Biochemist: What is the target, and where is the site?

Structural biologist: It is S-adenosylmethionine decarboxylase from the Patescibacteria group. The site spans a helix, the following loop and a strand. All structures and binding effects here are computed predictions, not experimental findings.

Biochemist: The target's sequence is: MKSPRYHVIVDLTHAKPDVIRDQSRLEQFLKDIVTRVEMKIISGPTAVQGVPENPGLSAFAVLDYSHAAVHTFTEHDEVMIDIFSCKPFDREKARQAVLETFATPESDVRSQEIWWQSQTV

The starting binder, a nanobody, is: EVQLVESGGGLVQAGESLRLSCAASGSSSDPPKEGWYRQPPGKQREGVAAILLYGYLTYAESVKGRFAISKANAKNTVYLQMNSLRPEDTAVYYCKVFMRDIRYWGQGTQVTVSS

Computed backbone of the complex, before any changes:
Amino acid sequence: MKSPRYHVIVDLTHAKPDVIRDQSRLEQFLKDIVTRVEMKIISGPTAVQGVPENPGLSAFAVLDYSHAAVHTFTEHDEVMIDIFSCKPFDREKARQAVLETFATPESDVRSQEIWWQSQTV
Amino acid sequence: EVQLVESGGGLVQAGESLRLSCAASGSSSDPPKEGWYRQPPGKQREGVAAILLYGYLTYAESVKGRFAISKANAKNTVYLQMNSLRPEDTAVYYCKVFMRDIRYWGQGTQVTVSS
Repeated sequence: MKSPRYHVIVDLTHAKPDVIRDQSRLEQFLKDIVTRVEMKIISGPTAVQGVPENPGLSAFAVLDYSHAAVHTFTEHDEVMIDIFSCKPFDREKARQAVLETFATPESDVRSQEIWWQSQTV
Repeated sequence: EVQLVESGGGLVQAGESLRLSCAASGSSSDPPKEGWYRQPPGKQREGVAAILLYGYLTYAESVKGRFAISKANAKNTVYLQMNSLRPEDTAVYYCKVFMRDIRYWGQGTQVTVSS
């Protein structure tokens, strides 16, 4: 029996340019969002620079129930946030943290929630 | 069909306040994004304030703490309260609504702030 999967993805455009280029701001964001969804970081957060042909930053943290990641794409001021968990979490609080950190009046925001659980037929 | 009518612009002195209004005609069920843009003289149109998904309010850094966006539930009207106006706030201000994959713009209202 596989446990359920809980996932939230938030993409937004026209993100704050200074935030998406600052490794320390991304690491602090991961600490903040994990606290809001009542999980704990067990490894990280670690931020790294992306490859030259896809410039931006990535930050990642392993959580007590899976992971949180943020990826920025600096050519178009975009950001994607990904939280995956085997435990339910407040996905609205997660989205709120994303919007508070990155959104501008010009942002288009897309969010998807995914869950999956196997059942015997 | 949505039509947007803006009002409240004008000529004011630096430090004064104005309140812009944007009245929407048509269905009032769930507009997902409402906002104010401005176009300063000789510059591109830029976002000023918006009500995003989930009711989240966001502002351009240049107006944060001075401008406030709000919505009147009963009148399908979005407001922009503009306090402590500066000459650099001089622009044509546009109301924008994004609904059912269509962007609707108001006609624009001129705001001129003199020193």

How do they meet?

Structural biologist: Numbering each chain sequentially, the binder's CDR2 lies against target residues Arg95, Leu99, Glu100, Thr104, Pro105 and Val109. Its framework meets target Glu106, and CDR1 reaches Ser107 and Asp108.

Biochemist: What is your verdict on changing the binder by p.Thr58Asp with p.Tyr59Thr: help, hindrance or neither?

Structural biologist: A large predicted hindrance. In CDR2, Thr58 rests against target Thr104 and Pro105, while Tyr59 grazes Pro105. The mutant cannot be placed reliably. Burying a charge there may be costly, but either change could be responsible.

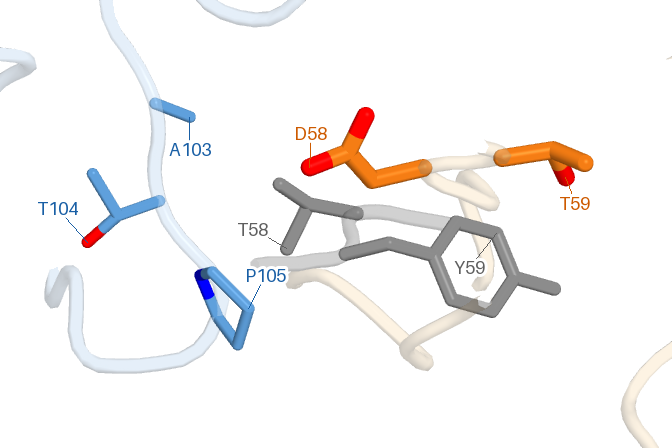
The changes p.Thr58Asp and p.Tyr59Thr, with old side chains gray, new ones orange, and target Ala103, Thr104 and Pro105 blue. Throughout, dashed lines are the polar contacts of just the one model drawn; the text follows the consensus of the predictions, so the two can differ.

Biochemist: If the running best, still the starting design, acquires p.Ala50Trp and p.Thr58Ala, which way does binding move?

Structural biologist: Sharply downward, the prediction says. Both original CDR2 residues touch target Pro105, and no dependable complex emerges without them. Tryptophan may crowd the proline, while alanine offers it less surface.

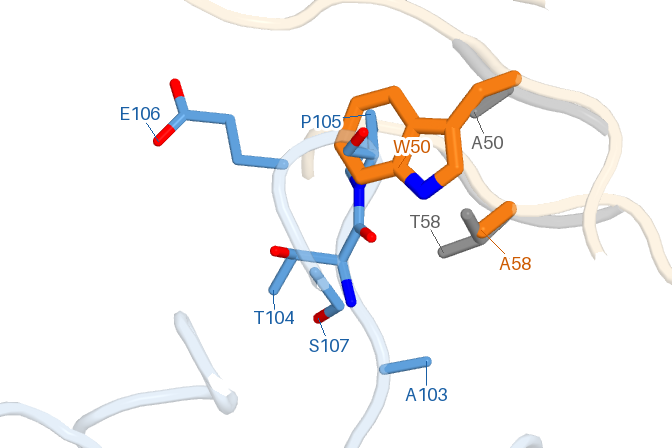
The p.Ala50Trp and p.Thr58Ala mutant overlaid on the earlier pose, beside target Ala103 through Ser107.

Biochemist: Should the p.Tyr54Gly mutant bind worse than the running best?

Structural biologist: No, it is predicted to bind better, and becomes the running best. Tyr54 in CDR2 leans on target Arg95, whereas glycine just brushes Glu92. Binder Lys33 gains a hydrogen bond to the target's Glu106 backbone, so perhaps losing the ring lets the binder settle differently.

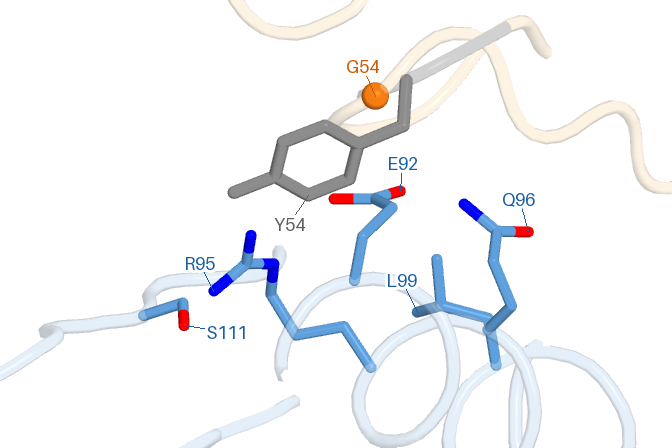
The p.Tyr54Gly change near target Glu92, Arg95 and Gln96.

Biochemist: How does p.Tyr56Asn affect recognition of the target?

Structural biologist: Predicted recognition suffers badly. Tyr56 in CDR2 lies across Leu99 and Glu100 of the target helix. The mutant's placement is uncertain; small, polar asparagine probably cannot replace the ring's broad surface.

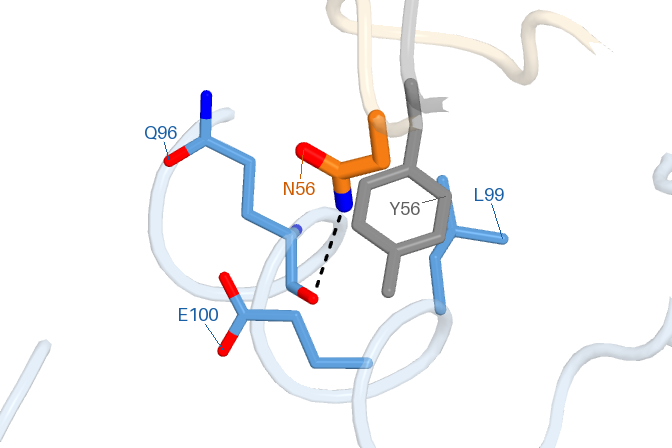
The p.Tyr56Asn change beside target Gln96, Leu99 and Glu100.

Biochemist: Is p.Ala50Lys a help, a hindrance or neither?

Structural biologist: A severe hindrance, as modelled. Ala50 sits against target Pro105, and with lysine no convincing arrangement appears. A long, charged chain may not fit there.

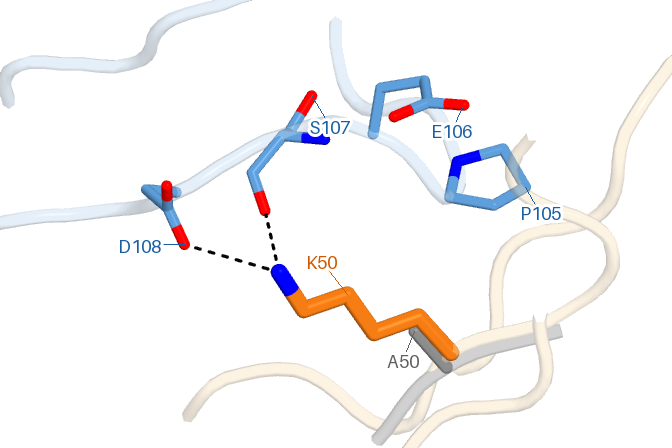
The p.Ala50Lys change beside target Pro105 through Asp108.

Biochemist: Where would binding move with p.Ala50Arg?

Structural biologist: Far downward in the prediction, again without a trustworthy complex. Although target Glu106 and Asp108 are acidic, neither positive residue helps, suggesting that a close fit against Pro105 matters more.

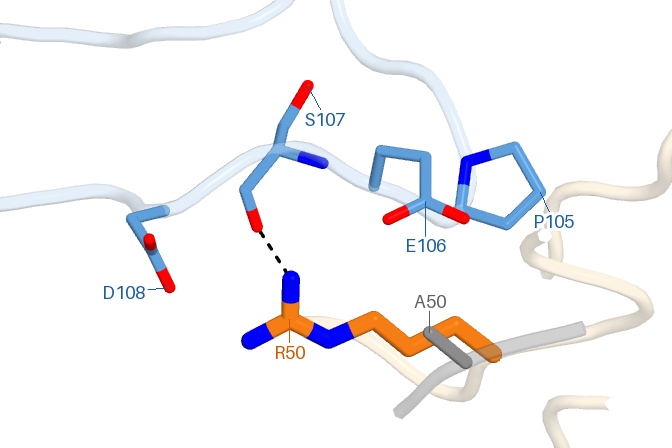
The p.Ala50Arg change beside target Pro105 through Asp108.

Biochemist: Should p.Lys33Val with p.Leu53Ile bind worse than the running best?

Structural biologist: No, predicted binding is far better, and both carry forward. Lys33 in CDR1 hydrogen-bonds to the target backbone from Pro105 to Ser107 and pairs with Asp108; valine has no stable partner. In CDR2, isoleucine keeps leucine's contact with target Val109 but loses Arg95. Meanwhile, in CDR3, Phe98 gains contact with target Asp108, and Arg103 bonds to the Glu106 backbone. Removing lysine may make room for CDR3, though neither change is tested alone.

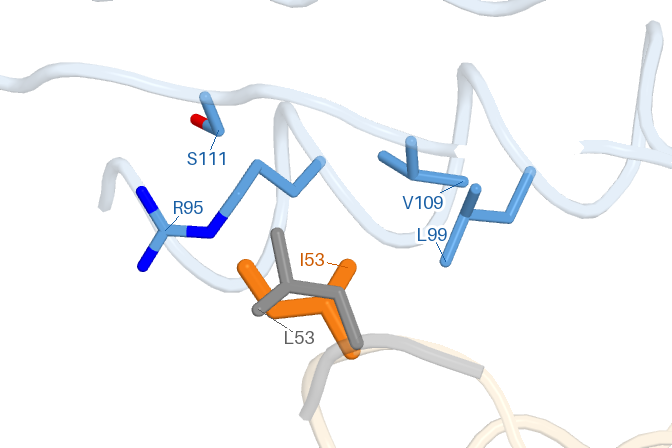
The p.Leu53Ile change among target Arg95, Leu99 and Val109.

Biochemist: What do p.Tyr56Phe and p.Thr58Ser do to recognition?

Structural biologist: It is expected to suffer greatly. Phenylalanine still covers target Leu99 and Glu100, but serine retains only Pro105, losing Thr104, and binder Arg103 loses its backbone bond to Glu106. Threonine's methyl may matter, though this pair cannot establish that.

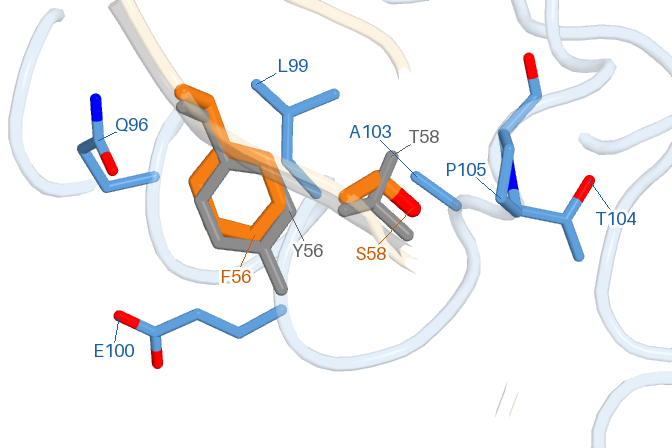
The p.Tyr56Phe and p.Thr58Ser changes with target Leu99, Glu100, Thr104 and Pro105.

Biochemist: Your verdict on p.Tyr56Asn with p.Arg103Lys?

Structural biologist: A major predicted hindrance, leaving no reliable placement. Binder Arg103 bonds to target Glu106 and forms a salt bridge with Asp108. Lysine keeps the charge with fewer hydrogen-bonding options, but Asn56, already damaging alone, could explain the loss.

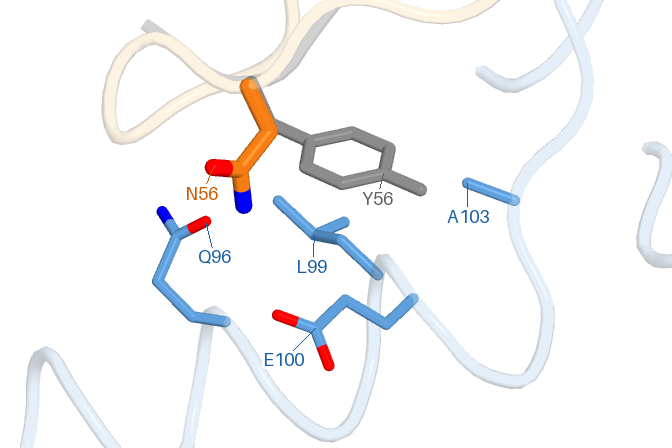
The p.Tyr56Asn change overlaid on the earlier pose, near target Leu99 and Glu100.

Biochemist: Suppose the running best acquires p.Thr58Asp and p.Asp101Leu. Which way does binding go?

Structural biologist: Steeply downward, as computed, with the geometry unresolved. Leucine cannot reproduce the salt bridge from CDR3's Asp101 to target Arg110, and aspartate again brings charge toward Thr104 and Pro105. Either could hurt.

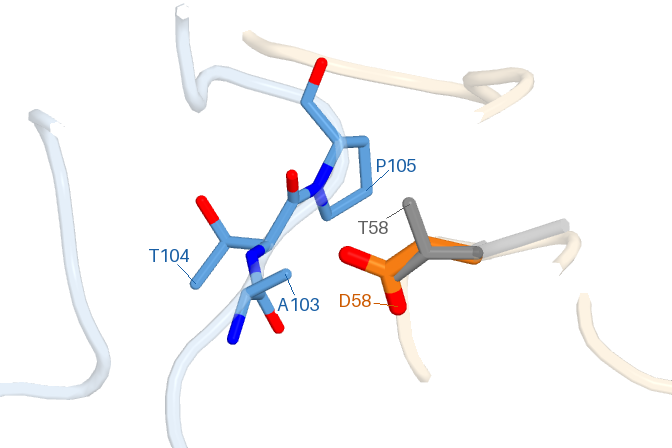
The p.Thr58Asp change overlaid on the earlier pose, near target Thr104 and Pro105.

Biochemist: Should p.Thr58Val with p.Met99Gln bind worse?

Structural biologist: No, it is predicted to bind better, so both join the running best. Valine resembles threonine in shape and keeps target Thr104 and Pro105, suggesting the hydroxyl is dispensable. Binder Ile53 also gains contact with target Arg95. Neither methionine nor glutamine at CDR3 position 99 touches the target consistently, but the credit cannot be divided.

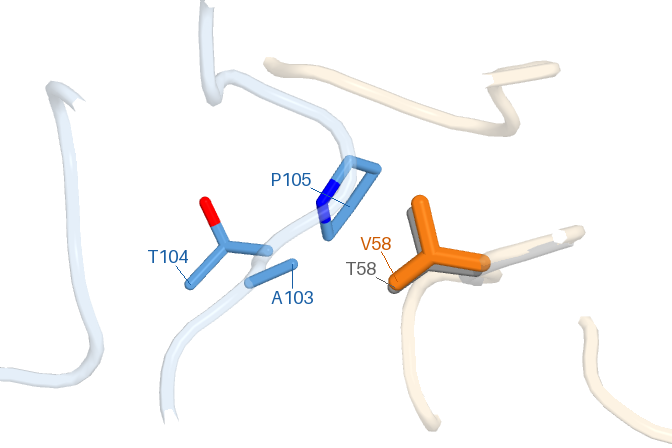
The p.Thr58Val change beside target Ala103, Thr104 and Pro105.

Biochemist: Help me understand how p.Leu52Ile with p.Val58Leu affects recognition.

Structural biologist: Modelled recognition suffers. In CDR2, Ile52 keeps target Leu99 and adds Val109, while Leu58 adds Ala103 to Thr104 and Pro105. However, binder Ile53 loses target Arg95. The reshaped side chains may disturb their neighbours' fit despite touching more.

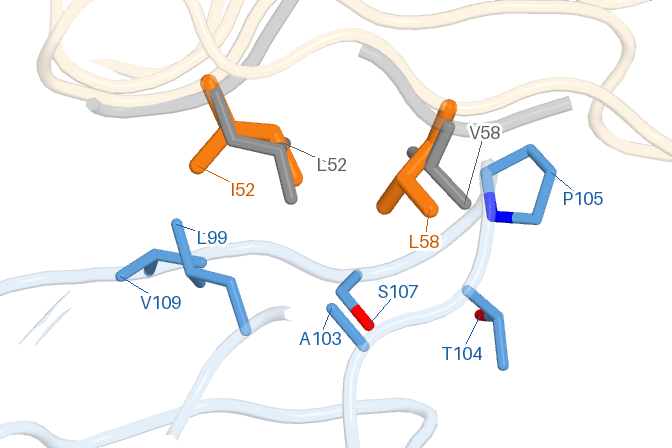
The p.Leu52Ile and p.Val58Leu changes with target Leu99, Ala103, Pro105 and Val109.

Biochemist: Does p.Tyr56Phe alone help, hinder or do neither?

Structural biologist: Neither, really: predicted binding is about the same, and tyrosine stays. Both rings cover target Leu99 and Glu100, so the hydroxyl seems unimportant. That points toward Ser58 in the earlier pairing, although the background differs.

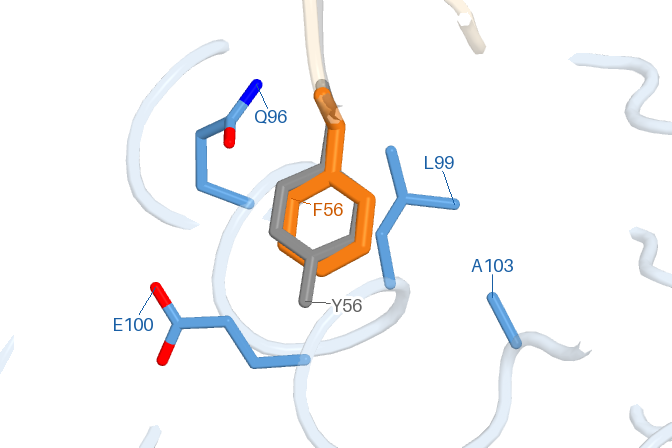
The p.Tyr56Phe change beside target Gln96, Leu99 and Glu100.

Biochemist: In which direction would p.Pro32Tyr move binding?

Structural biologist: Downward, by prediction. Pro32 in CDR1 only skims target Val109. Tyrosine contacts Val109 and Arg110 and hydrogen-bonds to the Ser111 backbone, and binder Phe98 reaches Arg110 too. But binder Arg103 loses its Glu106 bond and its packing against Asp108, which may outweigh those gains.

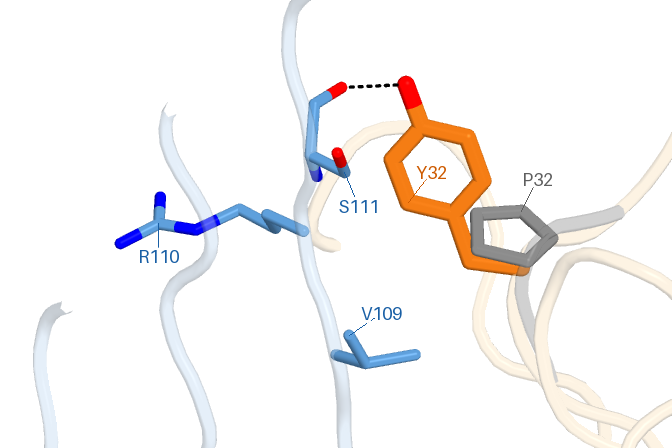
The p.Pro32Tyr change beside target Val109, Arg110 and Ser111.

Biochemist: Should p.Val33Ile bind worse than the running best?

Structural biologist: Yes, weaker binding is expected. In the running best, Val33 touches target Asp108; isoleucine makes no lasting contact. Binder Arg103 gains a hydrogen bond to target His14 but stops nestling against Asp108, so the extra bulk may nudge it aside.

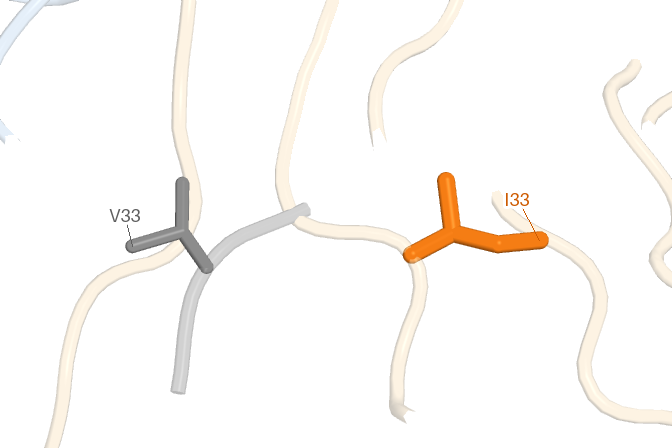
The p.Val33Ile change, with the old binder overlaid on the new pose and no target residue close enough to draw.

Biochemist: What happens to recognition with p.Val33Arg and p.Tyr56Val?

Structural biologist: It falls sharply in the prediction. Arg33 gives up target Asp108 and merely grazes Val109, while Val56 touches Gln96, Leu99 and Glu100. The interface seems to slip: binder Tyr37 shifts its hydrogen bond from the backbone of target Glu106 to that of Pro105, Ile53 loses target Val109, and binder Lys64 nears the like-charged target Lys16. Either change could drive this.

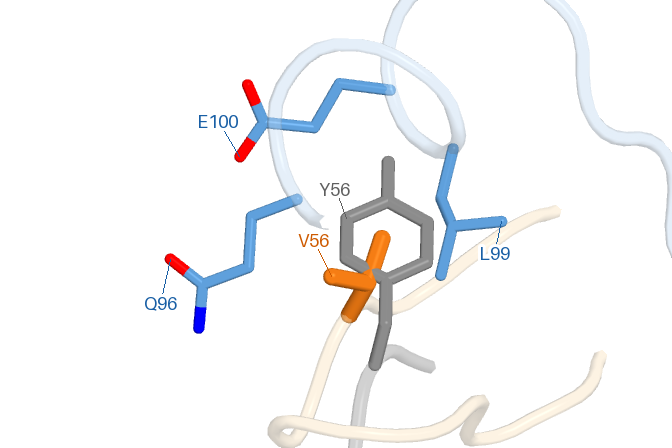
The p.Tyr56Val change beside target Gln96, Leu99 and Glu100.

Biochemist: And p.Tyr56Lys with p.Tyr59Phe: help, hindrance or neither?

Structural biologist: A large computed hindrance, with no credible placement. Tyr59 only brushes target Pro105, so I suspect replacing the ring over Leu99 and Glu100 with flexible lysine, though the pair cannot prove it.

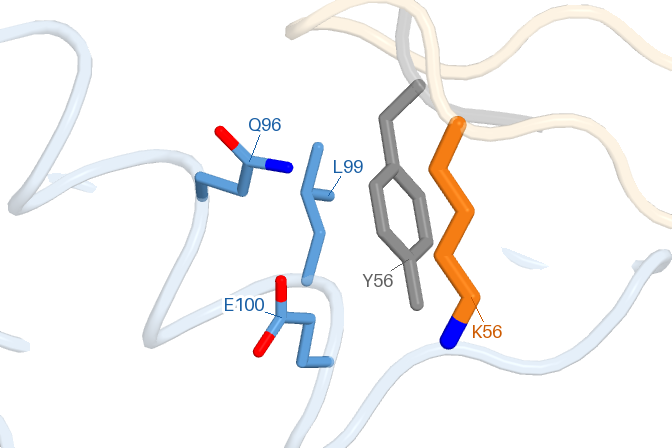
The p.Tyr56Lys change beside target Gln96, Leu99 and Glu100.

Biochemist: If we add p.Ile53Val and p.Tyr56Thr to the running best, where does binding go?

Structural biologist: Far downward, as modelled. Val53 keeps target Val109 but loses Arg95; Thr56 keeps Leu99 but loses Glu100. Both hydrogen-bond to target Gln96, valine through its backbone, while binder Val33 and Arg103 lose their packing against Asp108. The new bonds apparently cannot repay the lost surface.

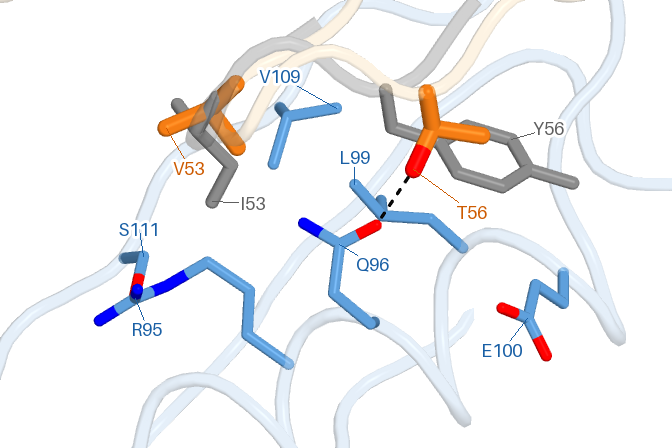
The p.Ile53Val and p.Tyr56Thr changes with target Arg95, Gln96, Leu99 and Val109.

Biochemist: Should p.Tyr56Lys by itself bind worse?

Structural biologist: Yes, it is predicted to bind much worse, and its position on the target is unclear. Replacing the ring against Leu99 and Glu100 with lysine thus seems damaging even with Tyr59 intact.

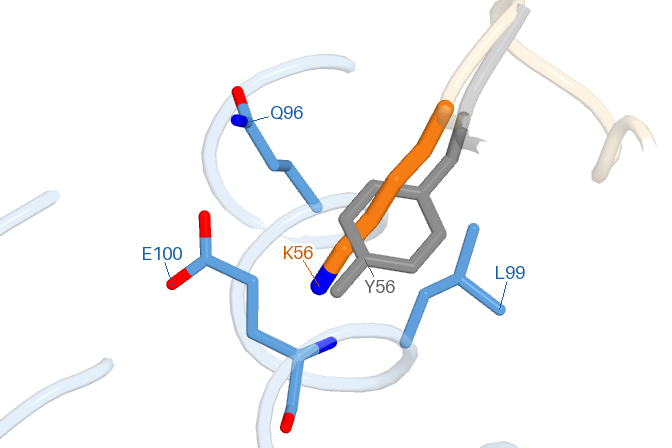
The p.Tyr56Lys mutant overlaid on the earlier pose, near target Gln96, Leu99 and Glu100.

Biochemist: Which design comes out best overall?

Structural biologist: The one carrying p.Lys33Val, p.Leu53Ile, p.Tyr54Gly, p.Thr58Val and p.Met99Gln. It is predicted to bind far better than the start, with a confidently modelled interface. Its sequence is: EVQLVESGGGLVQAGESLRLSCAASGSSSDPPVEGWYRQPPGKQREGVAAILIGGYLVYAESVKGRFAISKANAKNTVYLQMNSLRPEDTAVYYCKVFQRDIRYWGQGTQVTVSS

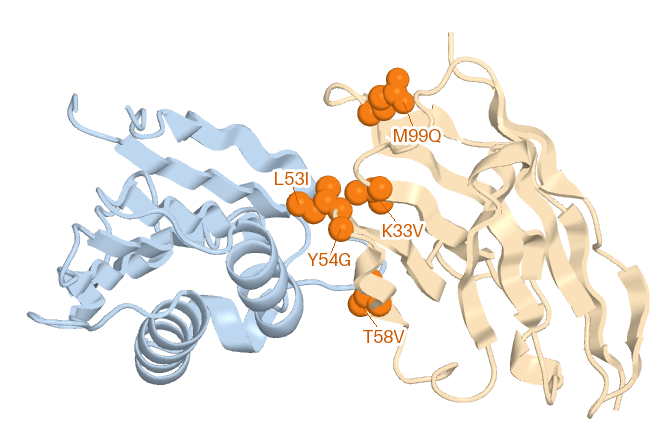
The final complex, with the target pale blue, the binder pale orange and side chains differing from the start as orange spheres.

Biochemist: So what does this target want from a binder?

Structural biologist: The predictions favor a closely fitted, largely nonpolar CDR2. That means an aromatic ring at 56 over target Leu99 and Glu100, little alanine at 50 against Pro105, and a compact, beta-branched residue at 58 against Thr104 and Pro105. Binder Leu52 meets target Leu99, Ile53 spans Arg95 and Val109, and glycine is preferred to tyrosine at 54.

They also favor a polar network alongside. Binder Tyr37, Gly47 and Arg103 hydrogen-bond to target Glu106, binder Lys96 and Arg103 pair with target Asp108, and binder Asp101 pairs with target Arg110. The binder's Val33 and Phe98 rest against that same Asp108.

They argue against long or bulky residues at 50, nonaromatic ones at 56 and enlarging Val33. Aspartate, alanine, serine and leucine at 58 also look unfavorable, though each appears only alongside another change. Avoid, too, adding contacts at the expense of those that binder Ile53 and Arg103 already make.